Minibinder design against a transcriptional repressor from Eubacteriales

The target was a transcriptional repressor from Eubacteriales.

Target sequence: MNRTTMSVPSAASPKANSDRSKPVLPGKYSRQRELVYRAVMESSEHPTAEAVYQKVRCDCPDISLGTVYRNLGRLAECGAIRKIGVPEGSDHFDGTLREHYHLFCTSCGCVCDVDLPELEGLQQVVEQRTGFAVTGHDLILRGLCEDCRKKSEKENAQ

Starting binder sequence: QNEEEREFFALDRELQKEFKKAKKDPKALREFIRSLKEYAKTVKNKEFKRYARDYVGLLKRFQ

The two are predicted to dock like this:
């Protein structure tokens, strides 16, 4: 558990929590990490590291893909963003921290959001049944997106 | 942890060096892509493997 040593140094009174929508970024602050963070947060999609790289290059032409990759990893480790591990292909990144889940289309590779309120309390139910101290879970569902499903139905009707 | 991080930065530095050479030479770019694909197949570290695959994707945009 490395969060406490890397989060916020308590040198003075930390009363500036009126801006709770902004997570505290880990370690020494860098402009490159800030640009990477903003690229994820401003995206209306779940960008890959390459997509973030292309966006950040507009402001920082000399940045390497490796620097972007490391900053995305650090941001995910500290909880400022989420990493979406997909079954195939590149990981995606998500600035939305609220509990939600993802769908992976096995035909076109797209990643979509889904809310599953029926799973609310899942970890607590598991803890009650097993006594295990649950610290998290991952769920990604595989299938066909609406476009791919419609293409499949069209082909079968012919 | 520190050793894995040093290895990653060493890999990144080598990829940047090869990319600078290859950007203006289509033959060198094709050879770089082939090499990096082979590296990705053989490397055991899962994050290095994923990074190498992502880098191949970047390089293909310059073909």
């Amino acid at each position: 558990m490395n969060r406490t040593t890397m989060s916020v140094p308590s040198a003075a009174s930390p009363k500036a929590n009126s801006d709770r929508s902004k997570p505290v970024l880990p370690g020494k602050y860098s402009r490159q990490r800030e640009l990477v963070y903003r690229a994820v947060m401003e995206s209306s999609e779940h960008p890959t590291a390459e997509a973030v790289y292309q966006k950040v290059r507009c402001d920082c032409p000399d940045i390497s893909l490796g620097t972007v990759y490391r900053n995305l990893g650090r941001l995910a480790e500290c909880g400022a963003i989420r990493k979406i591990g997909v079954p195939e292909g590149s990981d995606h990144f998500d600035g939305t921290l609220r509990e939600h889940y993802h769908l992976f289309c096995t035909s076109c590779g797209c990643v979509c959001d889904v809310d599953l309120p029926e799973l609310e309390g899942l970890q607590q139910v598991v803890e009650q049944r097993t006594g295990f101290a649950v610290t998290g879970h991952d769920l990604i569902l595989r299938g066909l997106c609406e476009d791919c499903r419609k293409k499949s139905e069209k082909e079968n009707a012919q | 942890q520190n050793e894995e991080e040093r290895e990653f930065f060493a890999l990144d530095r080598e990829l940047q060096k090869e990319f600078k050479k290859a950007k203006k030479d289509p033959k060198a770019l094709r050879e770089f892509i082939r090499s990096l694909k082979e590296y990705a197949k053989t490397v055991k570290n899962k994050e290095f493997k994923r990074y190498a695959r992502d880098y191949v994707g970047l390089l293909k945009r310059f073909q």

All structures and effects on binding described here were computed, not measured in experiments.

1. The first candidate made the swap Gly57→Glu in binder helix 3, where the glycine had no steady target contact. When introduced into this binder, the swap was predicted to impair binding. No reliable complex was obtained, so contacts could not explain the loss. The starting design remained the running best.

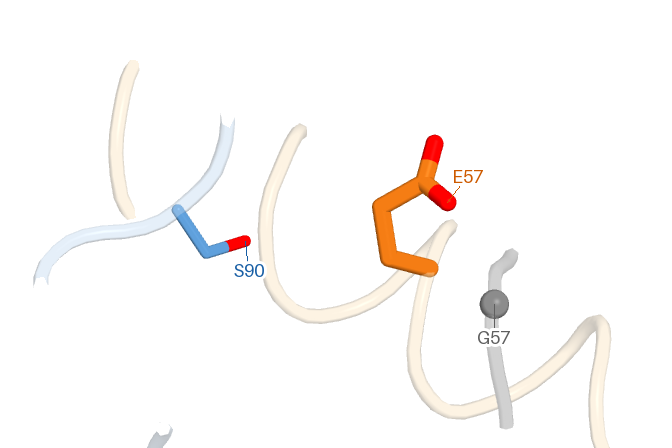
Gly57→Glu near target Ser90, with the old residue in gray, the new side chain in orange and the target in blue. In every panel, a dashed line is a polar contact in that particular model; a bond that most other predictions lack is treated as absent in the text.

2. Arg50→Lys + Tyr51→Phe changed neighbors in helix 3. Arg50 had formed a salt bridge with target Asp91, while Tyr51 lay against target Leu65, Gly66 and Tyr69 and hydrogen-bonded to the Gly66 backbone. All told, the variant was predicted to bind more strongly, and it became the running best. In a shifted pose, Lys50 kept the salt bridge despite nearing the like-charged target Lys83, and Phe51 covered the same three residues, with a backbone hydrogen bond to target Tyr69. The tyrosine hydroxyl appeared dispensable, though neither swap could be credited alone.

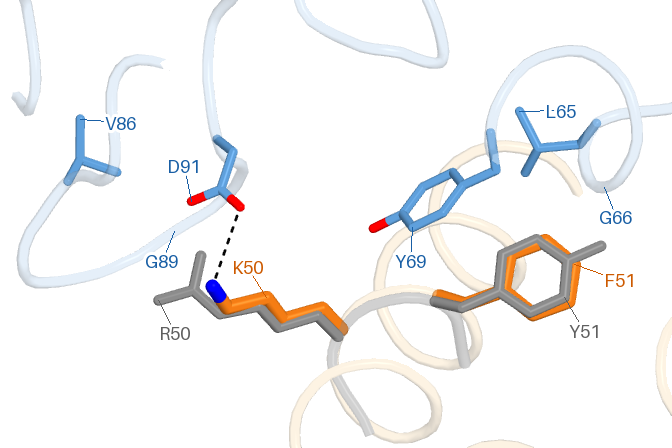
Arg50→Lys + Tyr51→Phe with target Leu65, Gly66, Tyr69 and Asp91.

3. Phe9→Asp + Asp12→Ser + Phe51→Thr + Arg61→Tyr spanned helices 1 and 3. Phe9 had rested on target Arg70, Asp12 hydrogen-bonded to target Ser64 and Gly66, Phe51 covered target Leu65, Gly66 and Tyr69, and Arg61 paired with target Glu50. Relative to the running best, the set was predicted to strongly disfavor complex formation, and it was dropped. The binder could not be placed reliably, perhaps because too many contacts were disturbed at once.

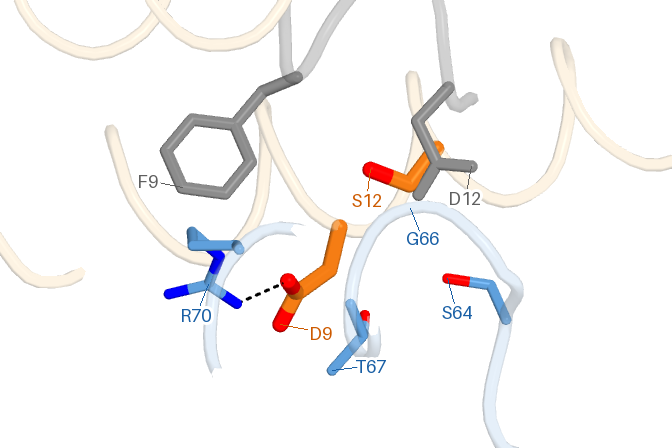
Asp12→Ser + Phe9→Asp with target Ser64, Gly66, Thr67 and Arg70.

4. Phe9→Glu + Gln16→Glu put two acids on helix 1, replacing residues that touched target Arg70 and Ser64, respectively. In this binder, the pair had no clear effect on predicted binding and was not kept. The pose moved, but each glutamate met its predecessor's partner, suggesting that contact with target Arg70 did not require a ring.

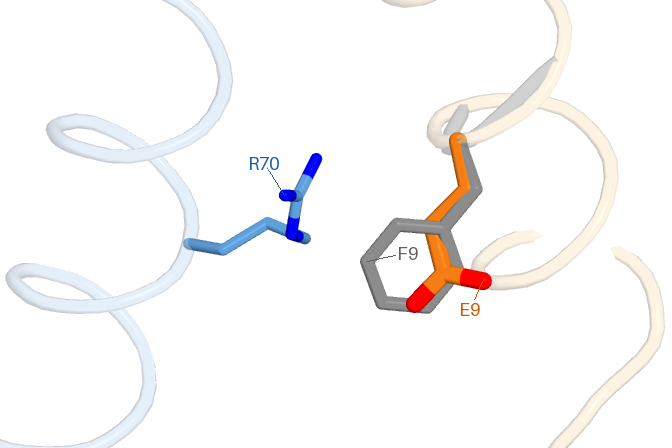
Phe9→Glu beside target Arg70, with the old binder laid onto the new pose.

5. Gly57→Tyr added a ring where the glycine now grazed target Glu50. All told, the variant was predicted to bind no differently, and glycine stayed. The tyrosine also only skimmed that glutamate, so its bulk apparently added little. Elsewhere, binder Phe8 lost contact with target Arg70.

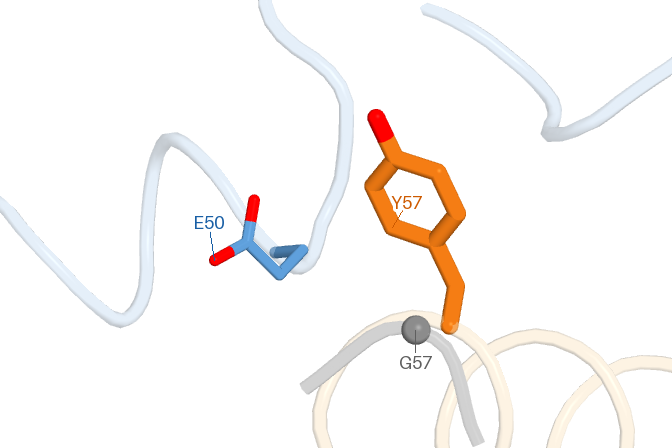
Gly57→Tyr beside target Glu50.

6. Gln16→Ser shortened a helix 1 side chain that lay against target Ser64. Relative to the running best, the swap seemed to leave modelled complex formation unaffected, and it was not adopted. The new serine scarcely reached the target, which suggested that the glutamine's contact contributed little.

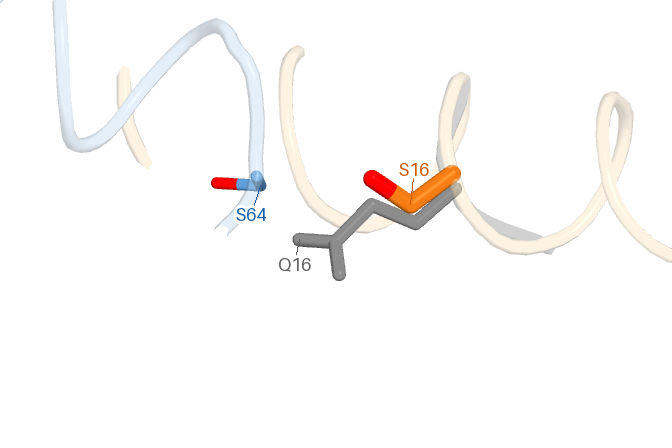
Gln16→Ser beside target Ser64.

7. Phe8→Ile replaced the helix 1 ring that lay across target Gly66, Tyr69 and Arg70. Once introduced, it impaired predicted binding, so Phe8 stayed. No dependable pose emerged. A flat ring plausibly covers the surface left open by a target glycine better than a shorter, branched side chain does.

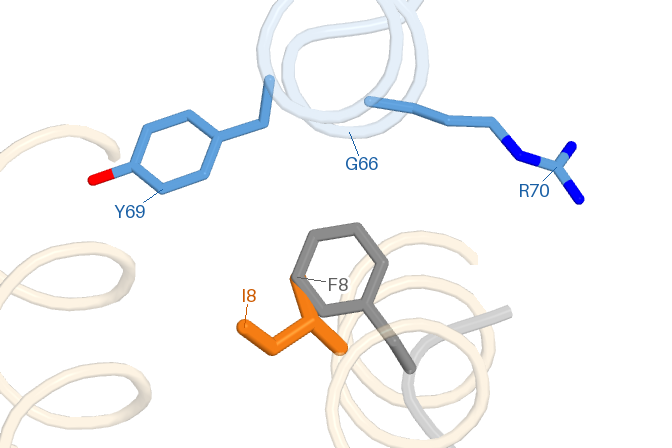
Phe8→Ile with target Gly66, Tyr69 and Arg70.

8. Glu31→Arg + Asp54→Ala changed a helix 2 residue without steady target contact and a helix 3 aspartate that touched target Tyr69 and hydrogen-bonded to target Ser90. Overall, the variant was computed to bind more strongly and became the running best. Arg31 found no partner, and Ala54 only brushed target Glu50, Leu65 and Ser90. Binder Glu47 gained a hydrogen bond to target Tyr69, while binder Arg61 lost its salt bridge. Removing an acid near target Glu50 and Asp91 may have helped, but the swaps were not tested separately.

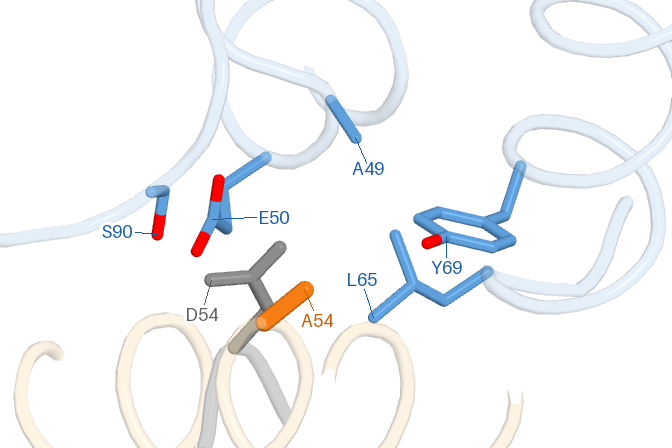
Asp54→Ala with target Ala49, Glu50, Leu65, Tyr69 and Ser90.

9. Arg53→Tyr altered a helix 3 position with no lasting target contact. Against the running best, it was predicted to favor complex formation, and it was carried forward. The ring settled on target Gly89, and the residue made a backbone hydrogen bond with target Ser90. Binder Lys50 gained hydrogen bonds to the backbone of target Val86 and Gly89 and no longer sat near target Lys83. Binder Glu47 traded its hydrogen bond for a salt bridge with target Arg70. The ring probably helped seat helix 3 against the target loop around Gly89.

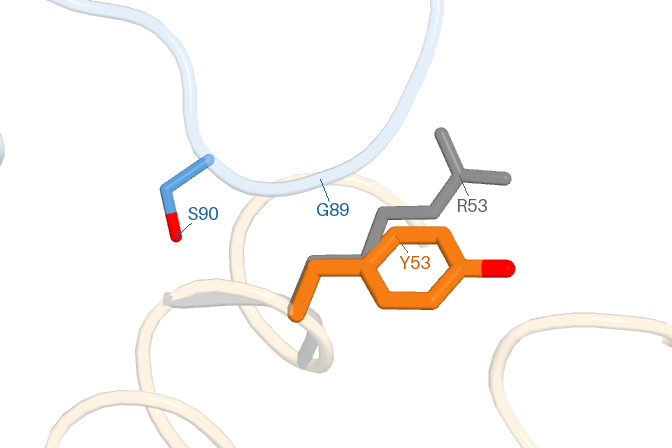
Arg53→Tyr with target Gly89 and Ser90, the old binder laid onto the new pose.

10. Phe9→Glu + Ser35→Ala + Glu47→Arg + Phe62→Tyr involved all three helices. Phe9 had covered target Gly66, Thr67 and Arg70, Ser35 had no steady partner, Glu47 engaged target Tyr69 and Arg70, and Phe62 grazed target Gln54. Introduced together, the swaps left predicted binding about the same and were not kept. Glu9, Arg47 and Tyr62 made only glancing contacts and Ala35 none, while binder Arg61 came to rest on target Gln54. The contacts did not explain why the losses cost so little.

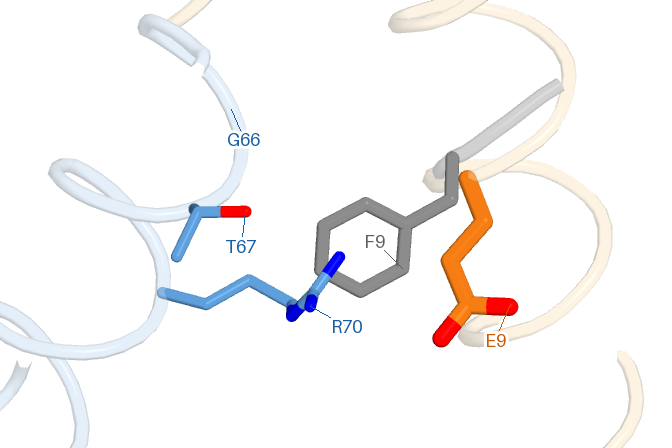
Phe9→Glu with target Gly66, Thr67 and Arg70.

11. Phe8→Ile + Asp12→Leu replaced the ring on target Gly66, Tyr69 and Arg70 and the acid bonded to target Ser64 and the Gly66 backbone. All told, the variant was predicted to bind far more weakly and was discarded. It gave no trustworthy pose. Leucine's side chain cannot accept hydrogen bonds, which likely compounded the harm seen with Ile8 alone in an earlier binder.

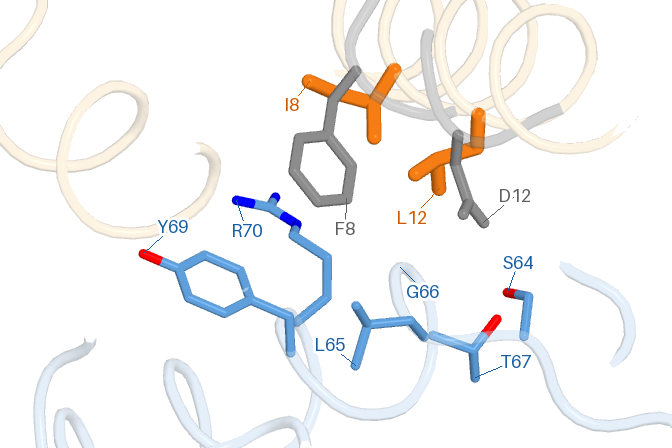
Asp12→Leu + Phe8→Ile laid onto the earlier design's pose, with target Ser64, Gly66, Tyr69 and Arg70.

12. Phe9→Val + Lys50→Gln changed the ring on target Gly66, Thr67 and Arg70 and the lysine that held target Asp91 and the backbone of Val86 and Gly89. Relative to the running best, the pair seemed to disfavor modelled complex formation and was dropped. Val9 hardly reached target Arg70, which exchanged binder Glu47 for Glu5 as its salt-bridge partner. Gln50 still touched target Asp91, but without the lysine's salt bridge or hydrogen bonds. Either swap could have caused the decline.

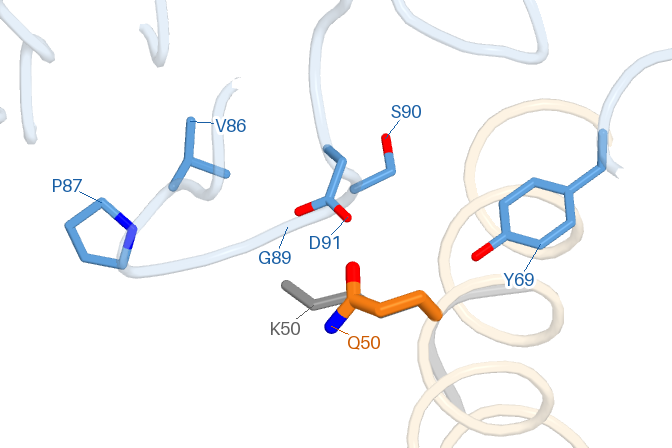
Lys50→Gln with target Tyr69, Val86, Gly89 and Asp91.

13. Lys50→Met + Phe62→Leu replaced the same lysine and a ring that skimmed target Gln54. In this binder, the swaps were predicted to impair binding, and neither was retained. Met50 only brushed target Tyr69, Gly89 and Asp91, and Leu62 had no steady contact. Methionine is long like lysine but uncharged, so the lost polar bonds were the likelier cause.

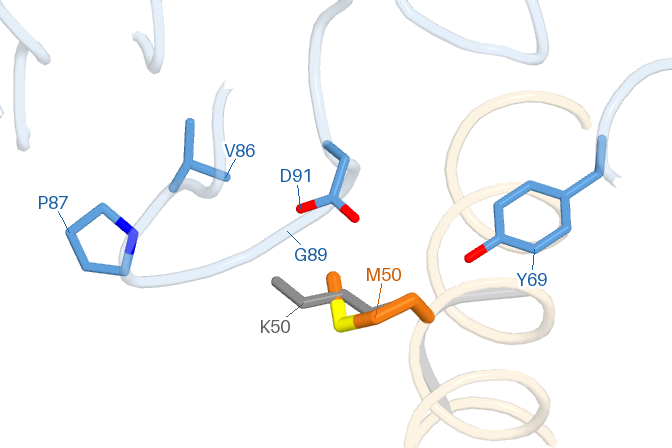
Lys50→Met with target Tyr69, Val86, Gly89 and Asp91.

14. Phe9→Ile changed only the ring lying on target Gly66, Thr67 and Arg70. Overall, the variant was computed to bind more weakly, and Phe9 stayed. Ile9 touched just the arginine, binder Glu47 lost its hold on target Tyr69 and Arg70, and binder Lys50 lost its bond to target Val86. A branched aliphatic residue apparently gave up the ring's coverage without offering the arginine an opposite charge.

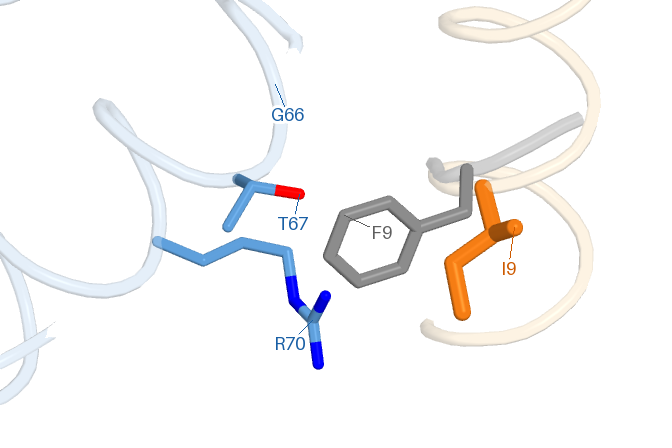
Phe9→Ile with target Gly66, Thr67 and Arg70.

15. Gly57→Asp placed a short acid where the glycine lightly touched target Glu50. Compared with the running best, it was predicted to favor complex formation, and it was adopted. The pose shifted, with Asp57 lying against target Glu50 and hydrogen-bonding to target Ser90. Binder Tyr53 and Arg61 gained packing on target Ser90 and Glu50, respectively. Aspartate's length may have suited the new bond, although the glutamate of candidate 1 was tried in a different background.

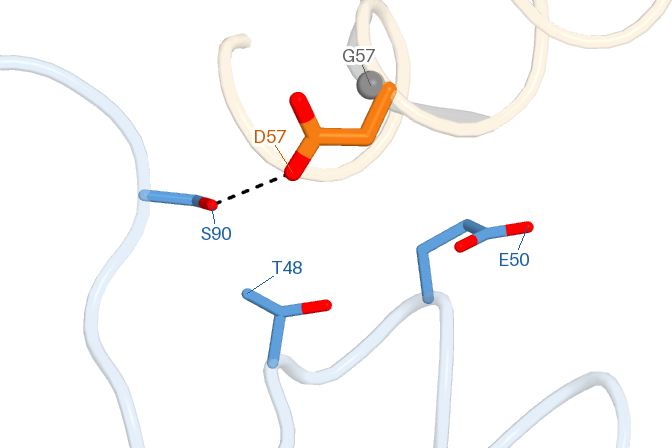
Gly57→Asp with target Thr48, Glu50 and Ser90.

16. Asp12→Glu lengthened the acid that hydrogen-bonded to target Ser64 and the Gly66 backbone. Introduced alone, it had no appreciable effect on predicted binding and was not kept. Glu12 preserved both bonds and added one to the backbone of target Leu65. The carboxylate seemed to matter more than the length of its chain.

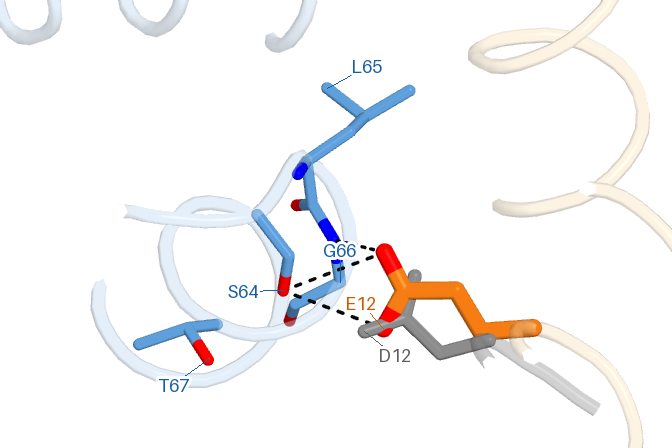
Asp12→Glu with target Ser64, Leu65, Gly66 and Thr67.

17. Ser35→Ala changed a helix 2 residue that had no steady target contact. All told, the variant was expected to bind no differently, and the running best stood. Contacts around target Ser90 rearranged a little, but Ala35 also stayed clear of the target, which probably explained the outcome.

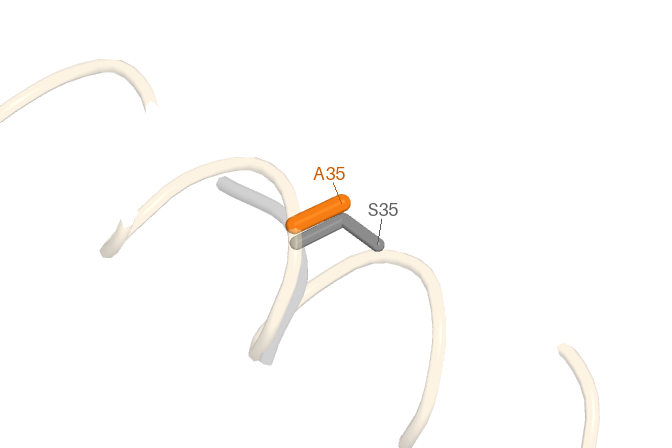
Ser35→Ala, with no target residue close enough to be drawn.

18. Phe9→Asp + Asp12→Glu + Leu59→Ala + Phe62→Tyr changed the ring on target Arg70, the acid bonded to target Ser64 and Gly66, and two helix 3 residues then lacking steady contacts. Relative to the running best, the set was predicted to favor complex formation, and all four swaps were kept. In a shifted pose, Asp9 formed a salt bridge with target Arg70, Glu12 maintained both hydrogen bonds, and binder Lys50 gained contact with target Tyr69. Ala59 and Tyr62 stayed off the interface. The salt bridge plausibly contributed, but Asp9 was never tried alone and had not rescued candidate 3.

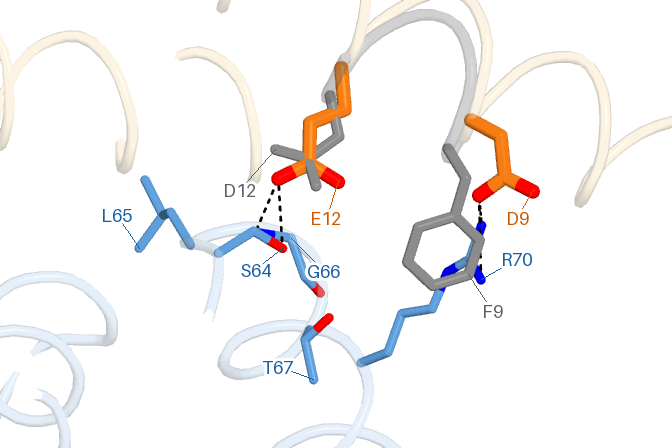
Asp12→Glu + Phe9→Asp with target Ser64, Gly66 and Arg70.

19. Lys50→Gln + Ala54→Gly replaced the lysine engaging target Tyr69, Val86, Gly89 and Asp91 and an alanine that grazed target Ala49, Glu50, Leu65 and Ser90. When introduced, the pair impaired predicted binding and was dropped. Gln50 hydrogen-bonded to the backbone of target Gly89 and Asp91 but made no salt bridge. Binder Phe51 and Leu58 lost contact with target Tyr69 and Leu65, respectively. The missing charge, a helix loosened by glycine, or both may have been responsible.

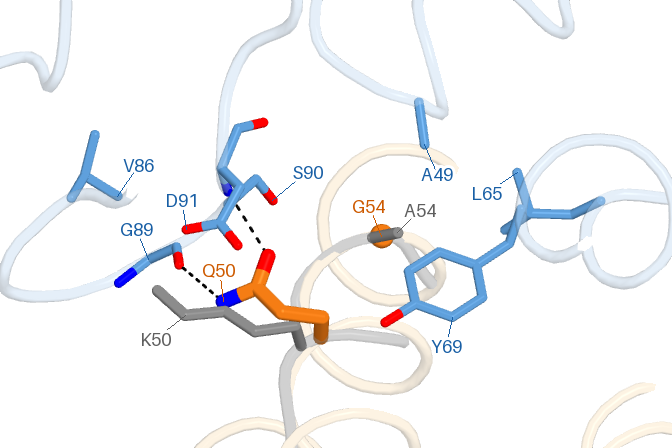
Lys50→Gln + Ala54→Gly with target Leu65, Tyr69, Val86, Gly89, Ser90 and Asp91.

Candidate 18 was the overall best, with a confidently modelled interface and far better predicted binding than the start. It carried Phe9→Asp + Asp12→Glu + Glu31→Arg + Arg50→Lys + Tyr51→Phe + Arg53→Tyr + Asp54→Ala + Gly57→Asp + Leu59→Ala + Phe62→Tyr.

Final binder sequence: QNEEEREFDALERELQKEFKKAKKDPKALRRFIRSLKEYAKTVKNKEFKKFAYAYVDLAKRYQ

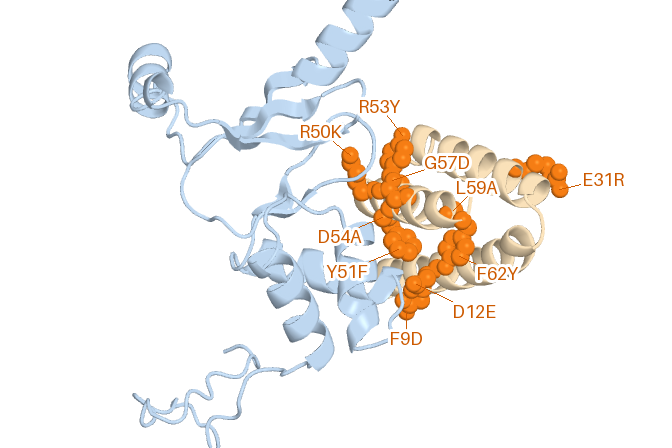
The final complex, with the target in pale blue, the binder in pale orange and side chains that differ from the start as orange spheres.

The predictions favored a hydrophobic center, with binder Phe8 and Phe51 over target Gly66 and Tyr69, binder Tyr55 and Leu58 on target Leu65, and Leu58 also meeting the target's Tyr53. On helix 1, they favored an acid of either length at position 12 for target Ser64 and the Gly66 backbone, and an acid or phenylalanine at position 9 for target Arg70. On helix 3, they favored lysine at 50 for target Asp91 and the nearby backbone, tyrosine at 53 against target Gly89, and aspartate at 57 for target Ser90. The best design also had a small alanine at 54 and paired Arg61 with target Glu50.

The predictions argued against isoleucine at binder position 8 or 9 and, in the starting design, glutamate at 57. On evidence from combined swaps only, they also disfavored valine at 9, an uncharged residue at 12 or 50, threonine at 51 and glycine at 54. The swaps tried at positions 16 and 35 made little predicted difference.